Shaping a minibinder for restriction endonuclease subunit R

The starting design is a helical, 90-residue minibinder set against restriction endonuclease subunit R from Cyanophyceae, or possibly one domain of it. All structures and binding effects here are model predictions, and experiments might show otherwise.

Target sequence: MKNWYYLLGKASEGQVKALTTFPLLELARFYSYPIQINVEEGIDEIEIADEDKIITGRFDIVAVDRARPTVNDVPFWILVIESKECGVEIRQALPQLLTYAYDSLKCQPSVWGLATNGLQHLFVLVEQADPPTYQLLPELHLLEPERSIRLLQVLKAIGKQHFAAT

Starting binder: DDDDDEHKARVARRMLRRLRGVLLQAIADIRRKGRRLGVSRRVVRRVIREVVASEIDLFRRLSRVLGLAPILDSPEFRRALREIRREINR

Structure prediction before any mutation:
């Protein structure tokens, strides 16, 4: 039990984002108008009608469309990203990601989500319906060459898809 | 849809700056935790070297799969590595 590397050197969520997620977003041109990236923006409060908890916290990254008019002062959400530490199973991010995504459906008909631990990536499309639905894409992996190309392609398509609607 | 070479170069340079910042912060954090836990300086340095080597390996692999490999032969990359090595030995 004296693995000092594990005890002292464990990577944080911030390190994961800085070394993987942010470069991906830059290559996909998510830092260009009309897309605005909001990082670790606080959610004032999402109240769940469950006496156990009021969900408070910060979604990790939200890309919004600055060219679209707001709805009730809420910008159009292009993509919601929830990142975890390397080594965390990415499906553990889905409940939190879906909570954020469902909240946006009050103001728009659909939204994309991405769960990632830096290497594994799981895209979800959430659509307003009665009841709301979601679809998962096949899991993608950053360090596998064909899957890294596909990952970047999906990300670029998400960024472009919302502009074509205007 | 291909990104232009200038855009990729800008992304690579920013990614390198992030790597540098992450590594310098990691070295500081490992030292702080080591002092707090009473770990010898020799062991702390060994962990730092392992963490730094692992993160640099990831950066190289990521640069290659994302089409950013020219950064690996750049003066900026060599300079960053020298700075990190100096910090490890401080």
């Amino acid at each position: 039990m004296k693995n000092w590397y594990y005890l002292l050197g464990k990577a944080s969520e911030g390190q994961v984002k800085a070394l993987t997620t942010f470069p991906l977003l830059e290559l996909a041109r998510f830092y260009s108008y009309p897309i605005q990236i909001n990082v670790e923006e606080g959610i004032d409060e999402i109240e769940i009608a469950d006496e156990d908890k009021i969900i408070t916290g910060r979604f990790d990254i939200v890309a919004v469309d600055r060219a679209r008019p707001t709805v009730n002062d809420v910008p159009f959400w292009i993509l919601v990203i929830e990142s975890k530490e390397c080594g965390v199973e990415i499906r553990q991010a889905l409940p939190q990601l879906l909570t954020y995504a469902y909240d946006s459906l009050k103001c728009q008909p659909s939204v994309w989500g991405l769960a990632t631990n830096g290497l594994q990536h799981l895209f979800v499309l959430v659509e307003q319906a009665d009841p709301p639905t979601y679809q998962l894409l096949p899991e993608l992996h950053l360090l596998e060459p064909e899957r890294s190309i596909r990952l970047l392609q999906v990300l670029k398509a998400i960024g472009k898809q919302h502009f074509a609607a205007t | 849809d291909d990104d232009d070479d200038e855009h990729k170069a800008r992304v690579a340079r920013r990614m390198l700056r992030r790597l540098r910042g992450v590594l310098l912060q990691a070295i500081a954090d490992i030292r702080r935790k080591g002092r707090r836990l009473g770990v010898s300086r020799r062991v702390v340095r060994r962990v730092i070297r392992e963490v730094v080597a692992s993160e640099i390996d990831l950066f190289r692999r990521l640069s290659r799969v994302l089409g950013l490999a020219p950064i690996l032969d750049s003066p900026e990359f060599r300079r960053a590595l020298r700075e990190i090595r100096r910090e490890i030995n401080r």

The binder's first helix runs along the target from Arg29 to Leu8, with salt bridges from binder Asp4 to target Arg29 and from binder Arg14 and Arg18 to target Glu26. Its second helix rests on target Trp4, Tyr5, Leu142 and Leu143. Each variant is built from, and compared with, the best design so far, called the parent. Residues are the binder's unless assigned to the target.

1. What does D3L+R18M+L66V do? Asp3 grazes target Arg29, Arg18 meets target Ala18, Phe22 and Glu26, and Leu66 rests on target Leu27. The calculation strongly disfavors the variant and finds no reliable pose. A salt bridge is removed and a nonpolar side chain shortened, but their effects cannot be separated.

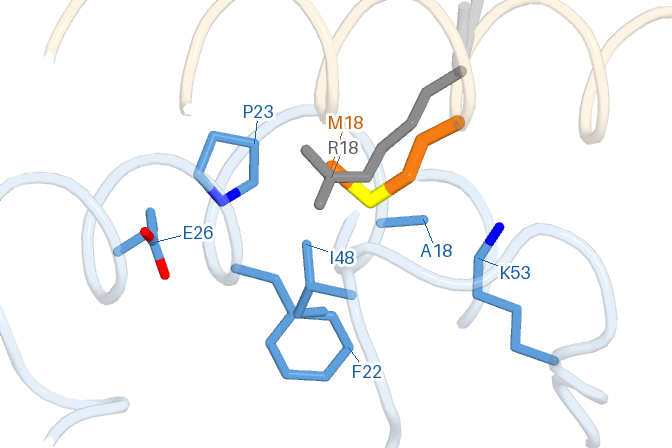
R18M near target Ala18, Phe22 and Glu26, with the old side chain gray, the new one orange and target residues blue. Each close-up shows one of several predicted models, with close polar atoms joined by dashes; only those that persist from model to model count as bonds in the text.

2. How does I30E+E50Q fare? Ile30 lies against target Leu8 and Gly9, and Glu50 against target Tyr5. This is a much poorer predicted binder, with no dependable placement. Putting a carboxylate against a leucine may be costly.

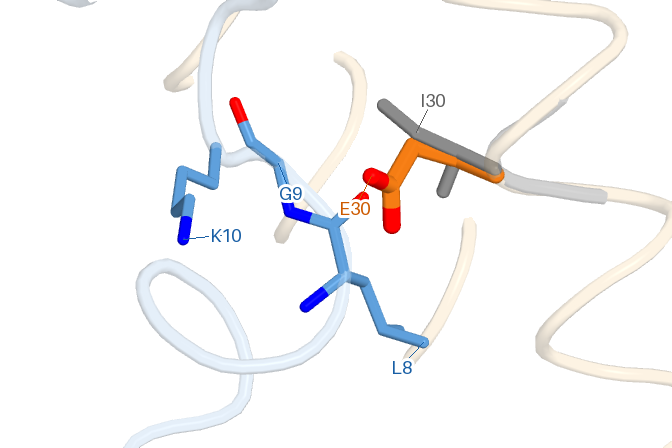
I30E, laid onto the parent's pose, near target Leu8 and Gly9.

3. What follows from K8E+V11G? Lys8 just reaches target Leu27, while Val11 sits on target Glu26 and Leu27. The pair is predicted to impair binding severely, leaving the pose uncertain. Glycine offers no side chain for packing and can loosen a helix, though the charge reversal may also matter.

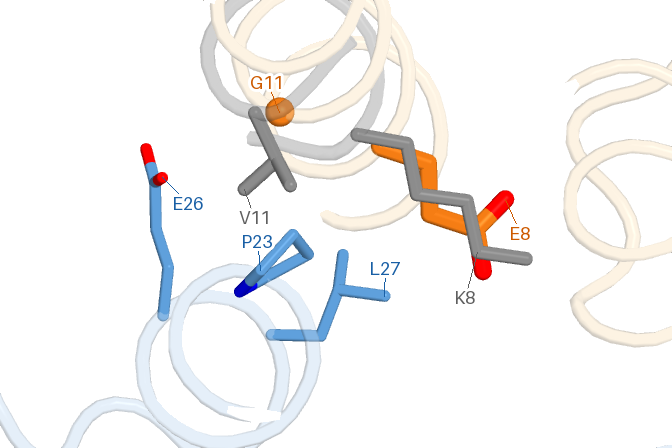
V11G+K8E near target Pro23, Glu26 and Leu27.

4. How about V11N+A26V+K33A? Val11 covers target Glu26 and Leu27, Ala26 brushes target Gln15, and Lys33 leans on target Leu8. The variant is heavily disfavored by the calculation and has no trustworthy pose. Like glycine, asparagine may be a poor substitute for valine's nonpolar surface, although neither is tested alone.

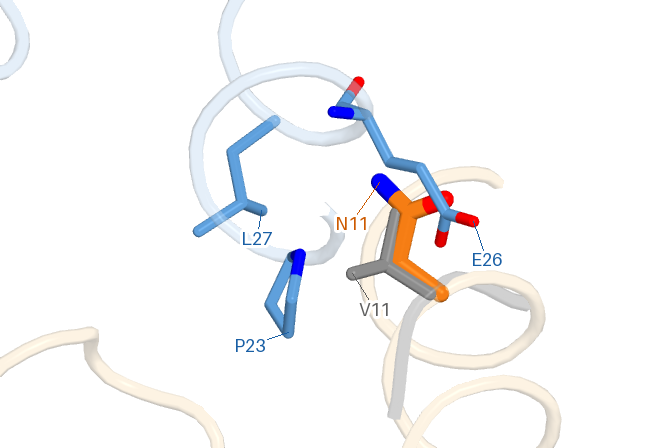
V11N, laid onto the parent's pose, near target Pro23, Glu26 and Leu27.

5. What happens with K33R+L58F? Lys33 contacts target Leu8, and Leu58 in the second helix contacts target Leu143. The result is a better predicted binder and becomes the parent. Arg33 adds hydrogen bonds to target Ser12 and the Leu8 backbone, plus a salt bridge to target Glu51. Phe58 spreads over target Val16, Lys17, Thr20, Leu119 and Leu143. The ring's broader surface and arginine's extra donors could each contribute.

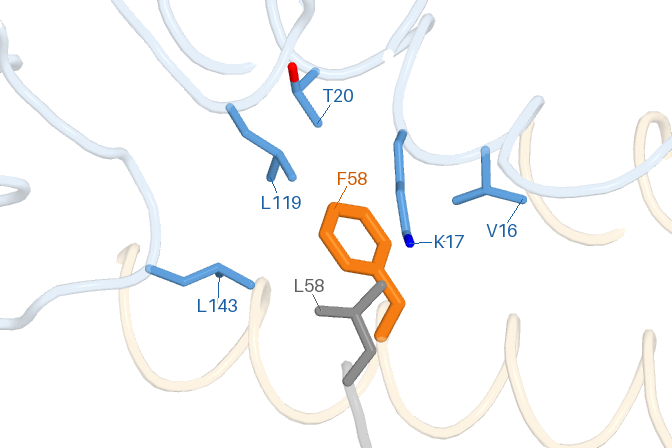
L58F among target Val16, Lys17, Thr20, Leu119 and Leu143.

6. What is the effect of V43I+V47E? Both valines touch target Trp4, and Val47 also meets target Tyr5 and Leu8. The calculation disfavors the change. The pose shifts, Ile43 moves to target Met1, Glu47 keeps only target Trp4, and Arg33 loses its hydrogen bonds to target Leu8 and Ser12. A charge probably suits this oily patch poorly.

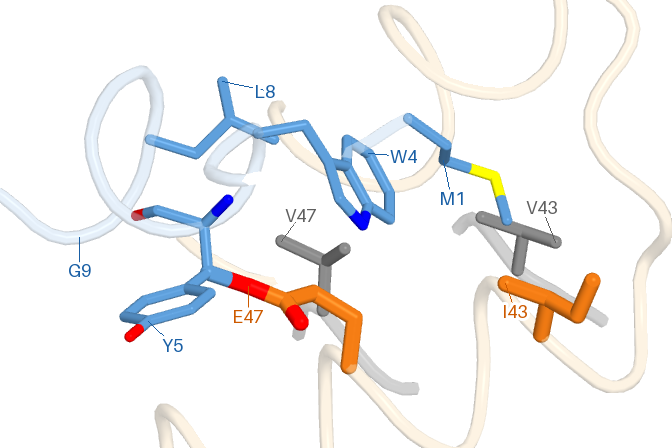
V47E+V43I near target Met1, Trp4, Tyr5 and Leu8.

7. How does D3E+L68F compare? Asp3 skims target Arg29, and Leu68 in the third helix rests on target Leu27. These replacements are predicted to impair binding. Glu3 finds no stable partner, Phe68 still meets target Leu27, and Leu62 loses touch with target Thr20. The ring apparently adds bulk without new packing.

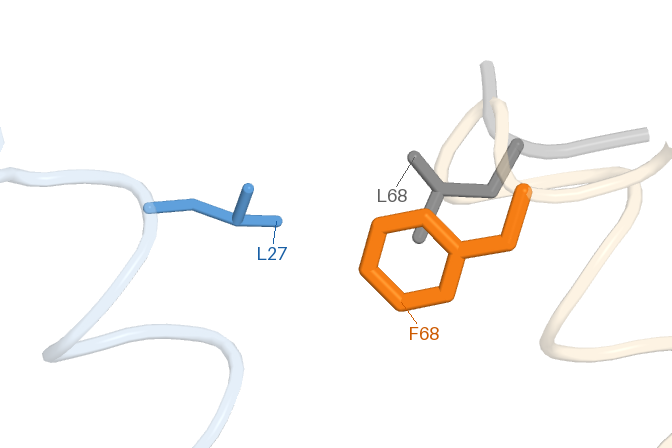
L68F beside target Leu27.

8. What comes of M15F+R18A+E55F? Met15 lies on target Pro23, Arg18 meets target Leu19 and pairs with target Glu26, and Glu55 touches target Val16. The variant is a far poorer predicted binder. With no reliable pose, there are no contacts to explain why.

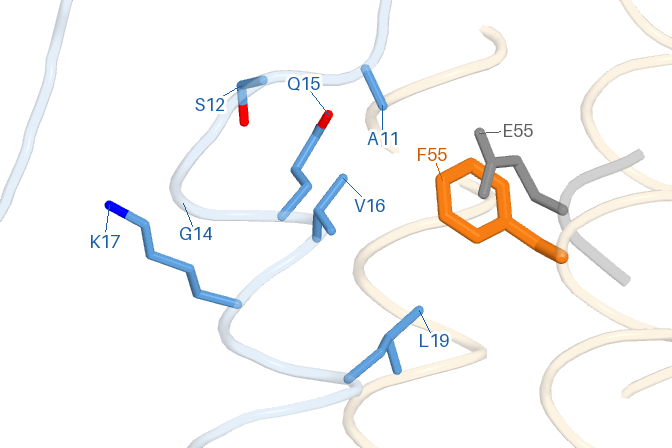
E55F near target Ala11, Val16 and Leu19.

9. What does R46Y+E55K+R61M bring? Arg46 contacts target Met1, Glu55 target Val16, and Arg61 target Leu143. This combination is disfavored by the calculation. Tyr46 stays on target Met1 and Lys55 hydrogen-bonds to the backbone of target Ser12, but Met61 makes no lasting contact. Arg33 loses its hydrogen bonds to target Leu8 and Ser12, so Lys55 may be competing with it.

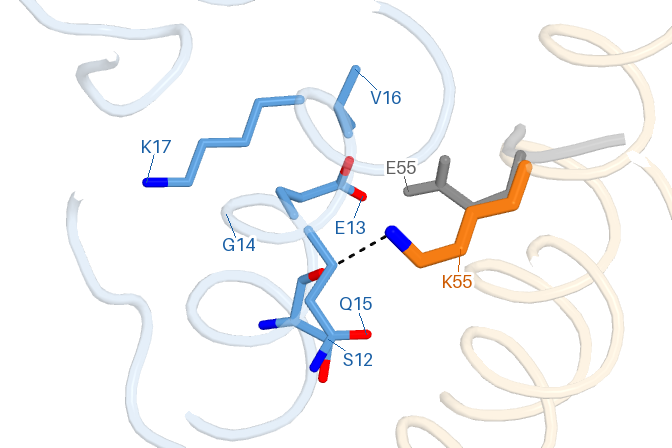
E55K near target Ser12, Gln15 and Val16.

10. How does R18Y+R36I turn out? Arg18 meets target Leu19 and Glu26, while Arg36 lies on target Asp50 and Glu51, hydrogen-bonding to the former's backbone. The pair is predicted to impair binding. Tyr18 reaches target Leu19 and Ile48, but Ile36 has no steady partner. Removing positive charge beside acidic target residues may outweigh the new packing.

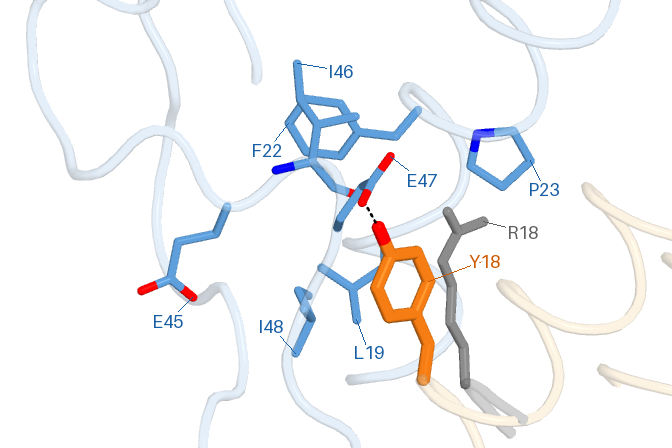
R18Y near target Leu19, Phe22 and Ile48.

11. What about R18E+L37Y? Arg18 again starts on target Leu19 and Glu26, and Leu37 lightly touches target Trp4, Leu7 and Leu8. The calculation sharply disfavors the variant and cannot place it with confidence. Glu18 might repel target Glu26, or the tyrosine might crowd its neighbors.

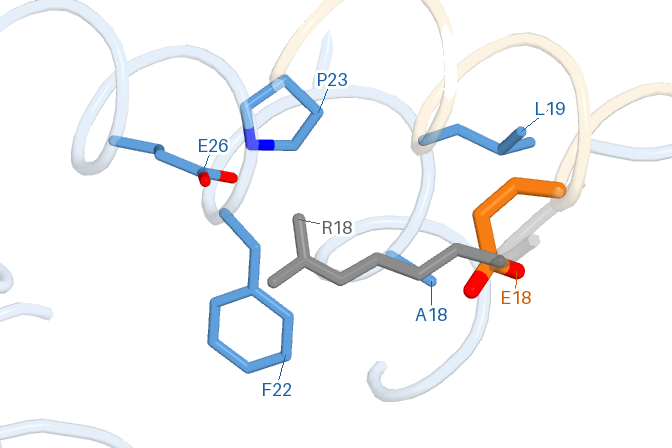
R18E near target Ala18, Leu19 and Glu26.

12. Where does M15F+A26L+E55F lead? Met15 sits on target Pro23, Ala26 grazes target Ser12, and Glu55 touches target Val16. The replacements are predicted to improve binding and are carried forward. In a shifted pose, both rings meet target Leu19, Phe15 retains target Pro23, and Leu26 reaches target Ala11. Added nonpolar contact is a likely reason. Variant 8 has the same rings, but with R18A and without A26L, so their value appears to depend on context.

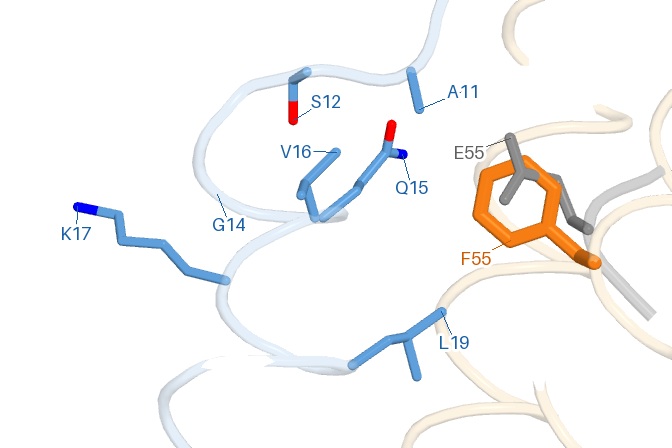
E55F with target Ala11, Gln15, Val16 and Leu19.

13. What does D29S+V39Y+L68S change? Asp29 barely reaches target Gln15, Val39 in a loop has no steady partner, and Leu68 brushes target Leu27. This is a much poorer predicted binder, without a credible pose. Such light contacts do not explain the loss, which might arise within the binder's own fold.

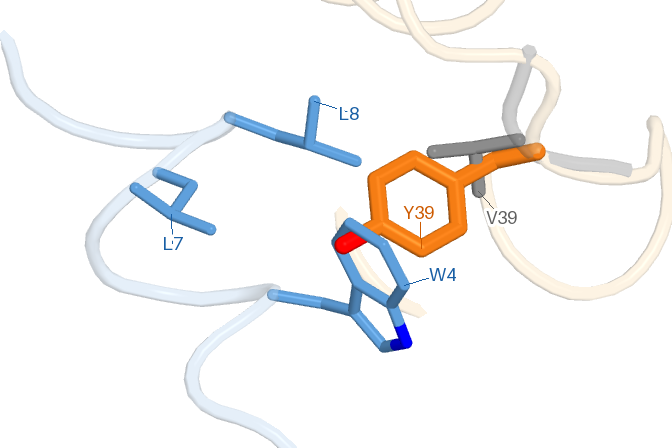
V39Y, laid onto the parent's pose, near target Trp4, Leu7 and Leu8.

14. What results from A12G+R18A+Q25E? Ala12 has no regular target contact, Arg18 meets target Ala18 and pairs with target Glu26, and Gln25 skims target Gln15. The variant is favored by the calculation and becomes the parent. Gly12 stays clear of the target, binder Ala18 rests on target Ala18, and Glu25 hydrogen-bonds to target Gln15, which may account for some of the gain. Unlike variant 8, this design tolerates R18A, suggesting that the salt bridge is dispensable in this pose.

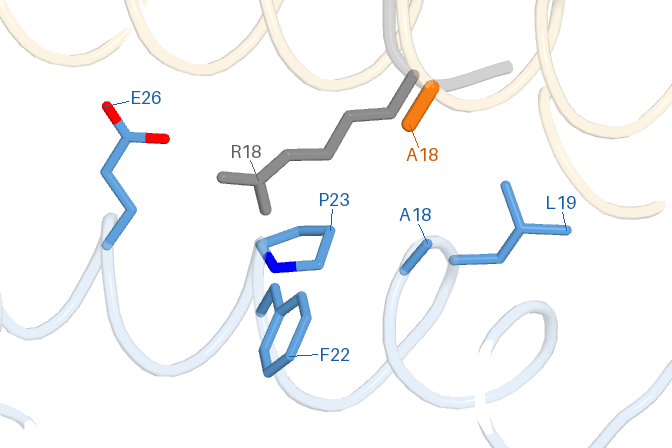
R18A near target Ala18, Leu19 and Glu26.

15. How does D3E+V51L+V65Y perform? Asp3 grazes target Arg29, Val51 lies on target Lys10, and Val65 skirts target Leu142, Leu143, Pro145 and Ser148. These replacements are predicted to impair binding greatly, and no convincing pose emerges. All enlarge a side chain, so crowding is possible.

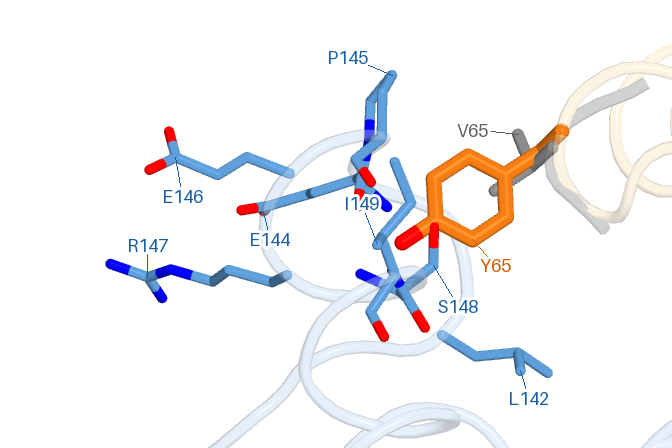
V65Y, laid onto the parent's pose, near target Leu142, Pro145 and Ser148.

16. What is the outcome of E25D+D57S+L62V? Glu25 hydrogen-bonds to target Gln15, Asp57 brushes target Trp4, and Leu62 nestles against target Leu142 and Leu143. The calculation strongly disfavors the variant. Asp25 loses the hydrogen bond, Ser57 grazes target Lys2 and Trp4, and Val62 hardly reaches the target leucines. His7 also loses its hydrogen bond to the backbone of target Leu27. The side chains at 25 and 62 now seem too short for their partners.

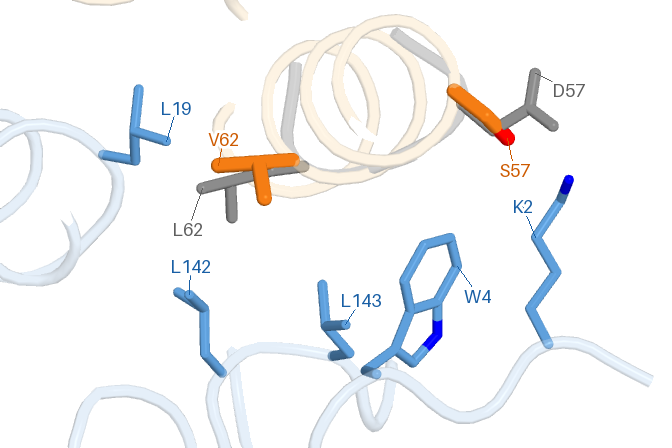
L62V+D57S near target Trp4, Leu19, Leu142 and Leu143.

17. What does D4E+F15E+L26F do? Asp4 pairs with target Arg29, Phe15 covers target Leu19 and Pro23, and Leu26 lightly touches target Lys10, Ala11 and Gln15. The variant is a far poorer predicted binder, with an uncertain pose. A charge on the nonpolar patch under Phe15 is a plausible cause, though the other replacements may share it.

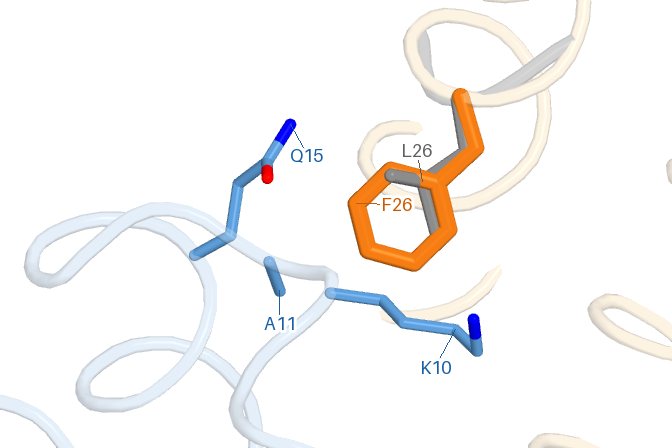
L26F, laid onto the parent's pose, near target Lys10, Ala11 and Gln15.

The best design overall is variant 14, which carries A12G+M15F+R18A+Q25E+A26L+K33R+E55F+L58F. It is a far better predicted binder than the start, and its interface is modelled with confidence.

Final binder: DDDDDEHKARVGRRFLRALRGVLLELIADIRRRGRRLGVSRRVVRRVIREVVASFIDFFRRLSRVLGLAPILDSPEFRRALREIRREINR

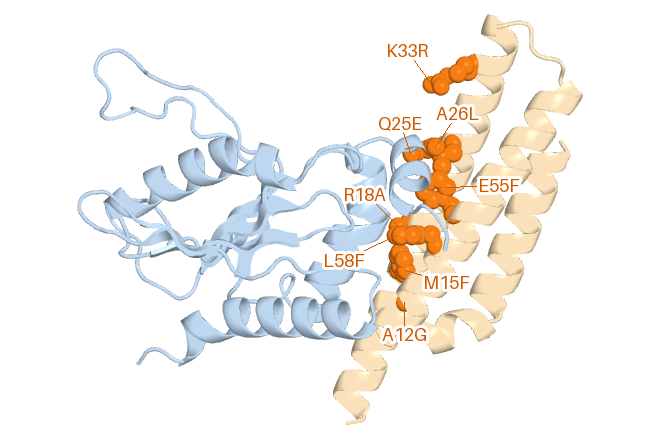
The final complex, with the target pale blue, the binder pale orange and side chains that differ from the start as orange spheres.

Although no replacement is tested alone, the predictions favor a broad nonpolar center with aromatic rings. Phe15 covers target Leu19 and Pro23, Phe55 meets target Leu7, Leu8, Ala11 and Leu19, and Phe58 meets target Trp4, Leu8, Thr20 and Leu143. Aliphatic side chains complete the surface: Val22 on target Leu19, Leu62 on target Leu142 and Leu143, and Val11, Leu66 and Leu68 on target Leu27. A small alanine suffices at position 18 in this pose.

Around that center, the favored design has polar groups that reach their partners: Asp4 to target Arg29, Arg14 to target Glu26, Glu25 to target Gln15, and His7 to the backbone of target Glu26 and Leu27. The predictions argue against charges on the nonpolar patches, glycine or asparagine at 11, shorter side chains at 25 and 62, and extra bulk at rim positions such as 65 and 68.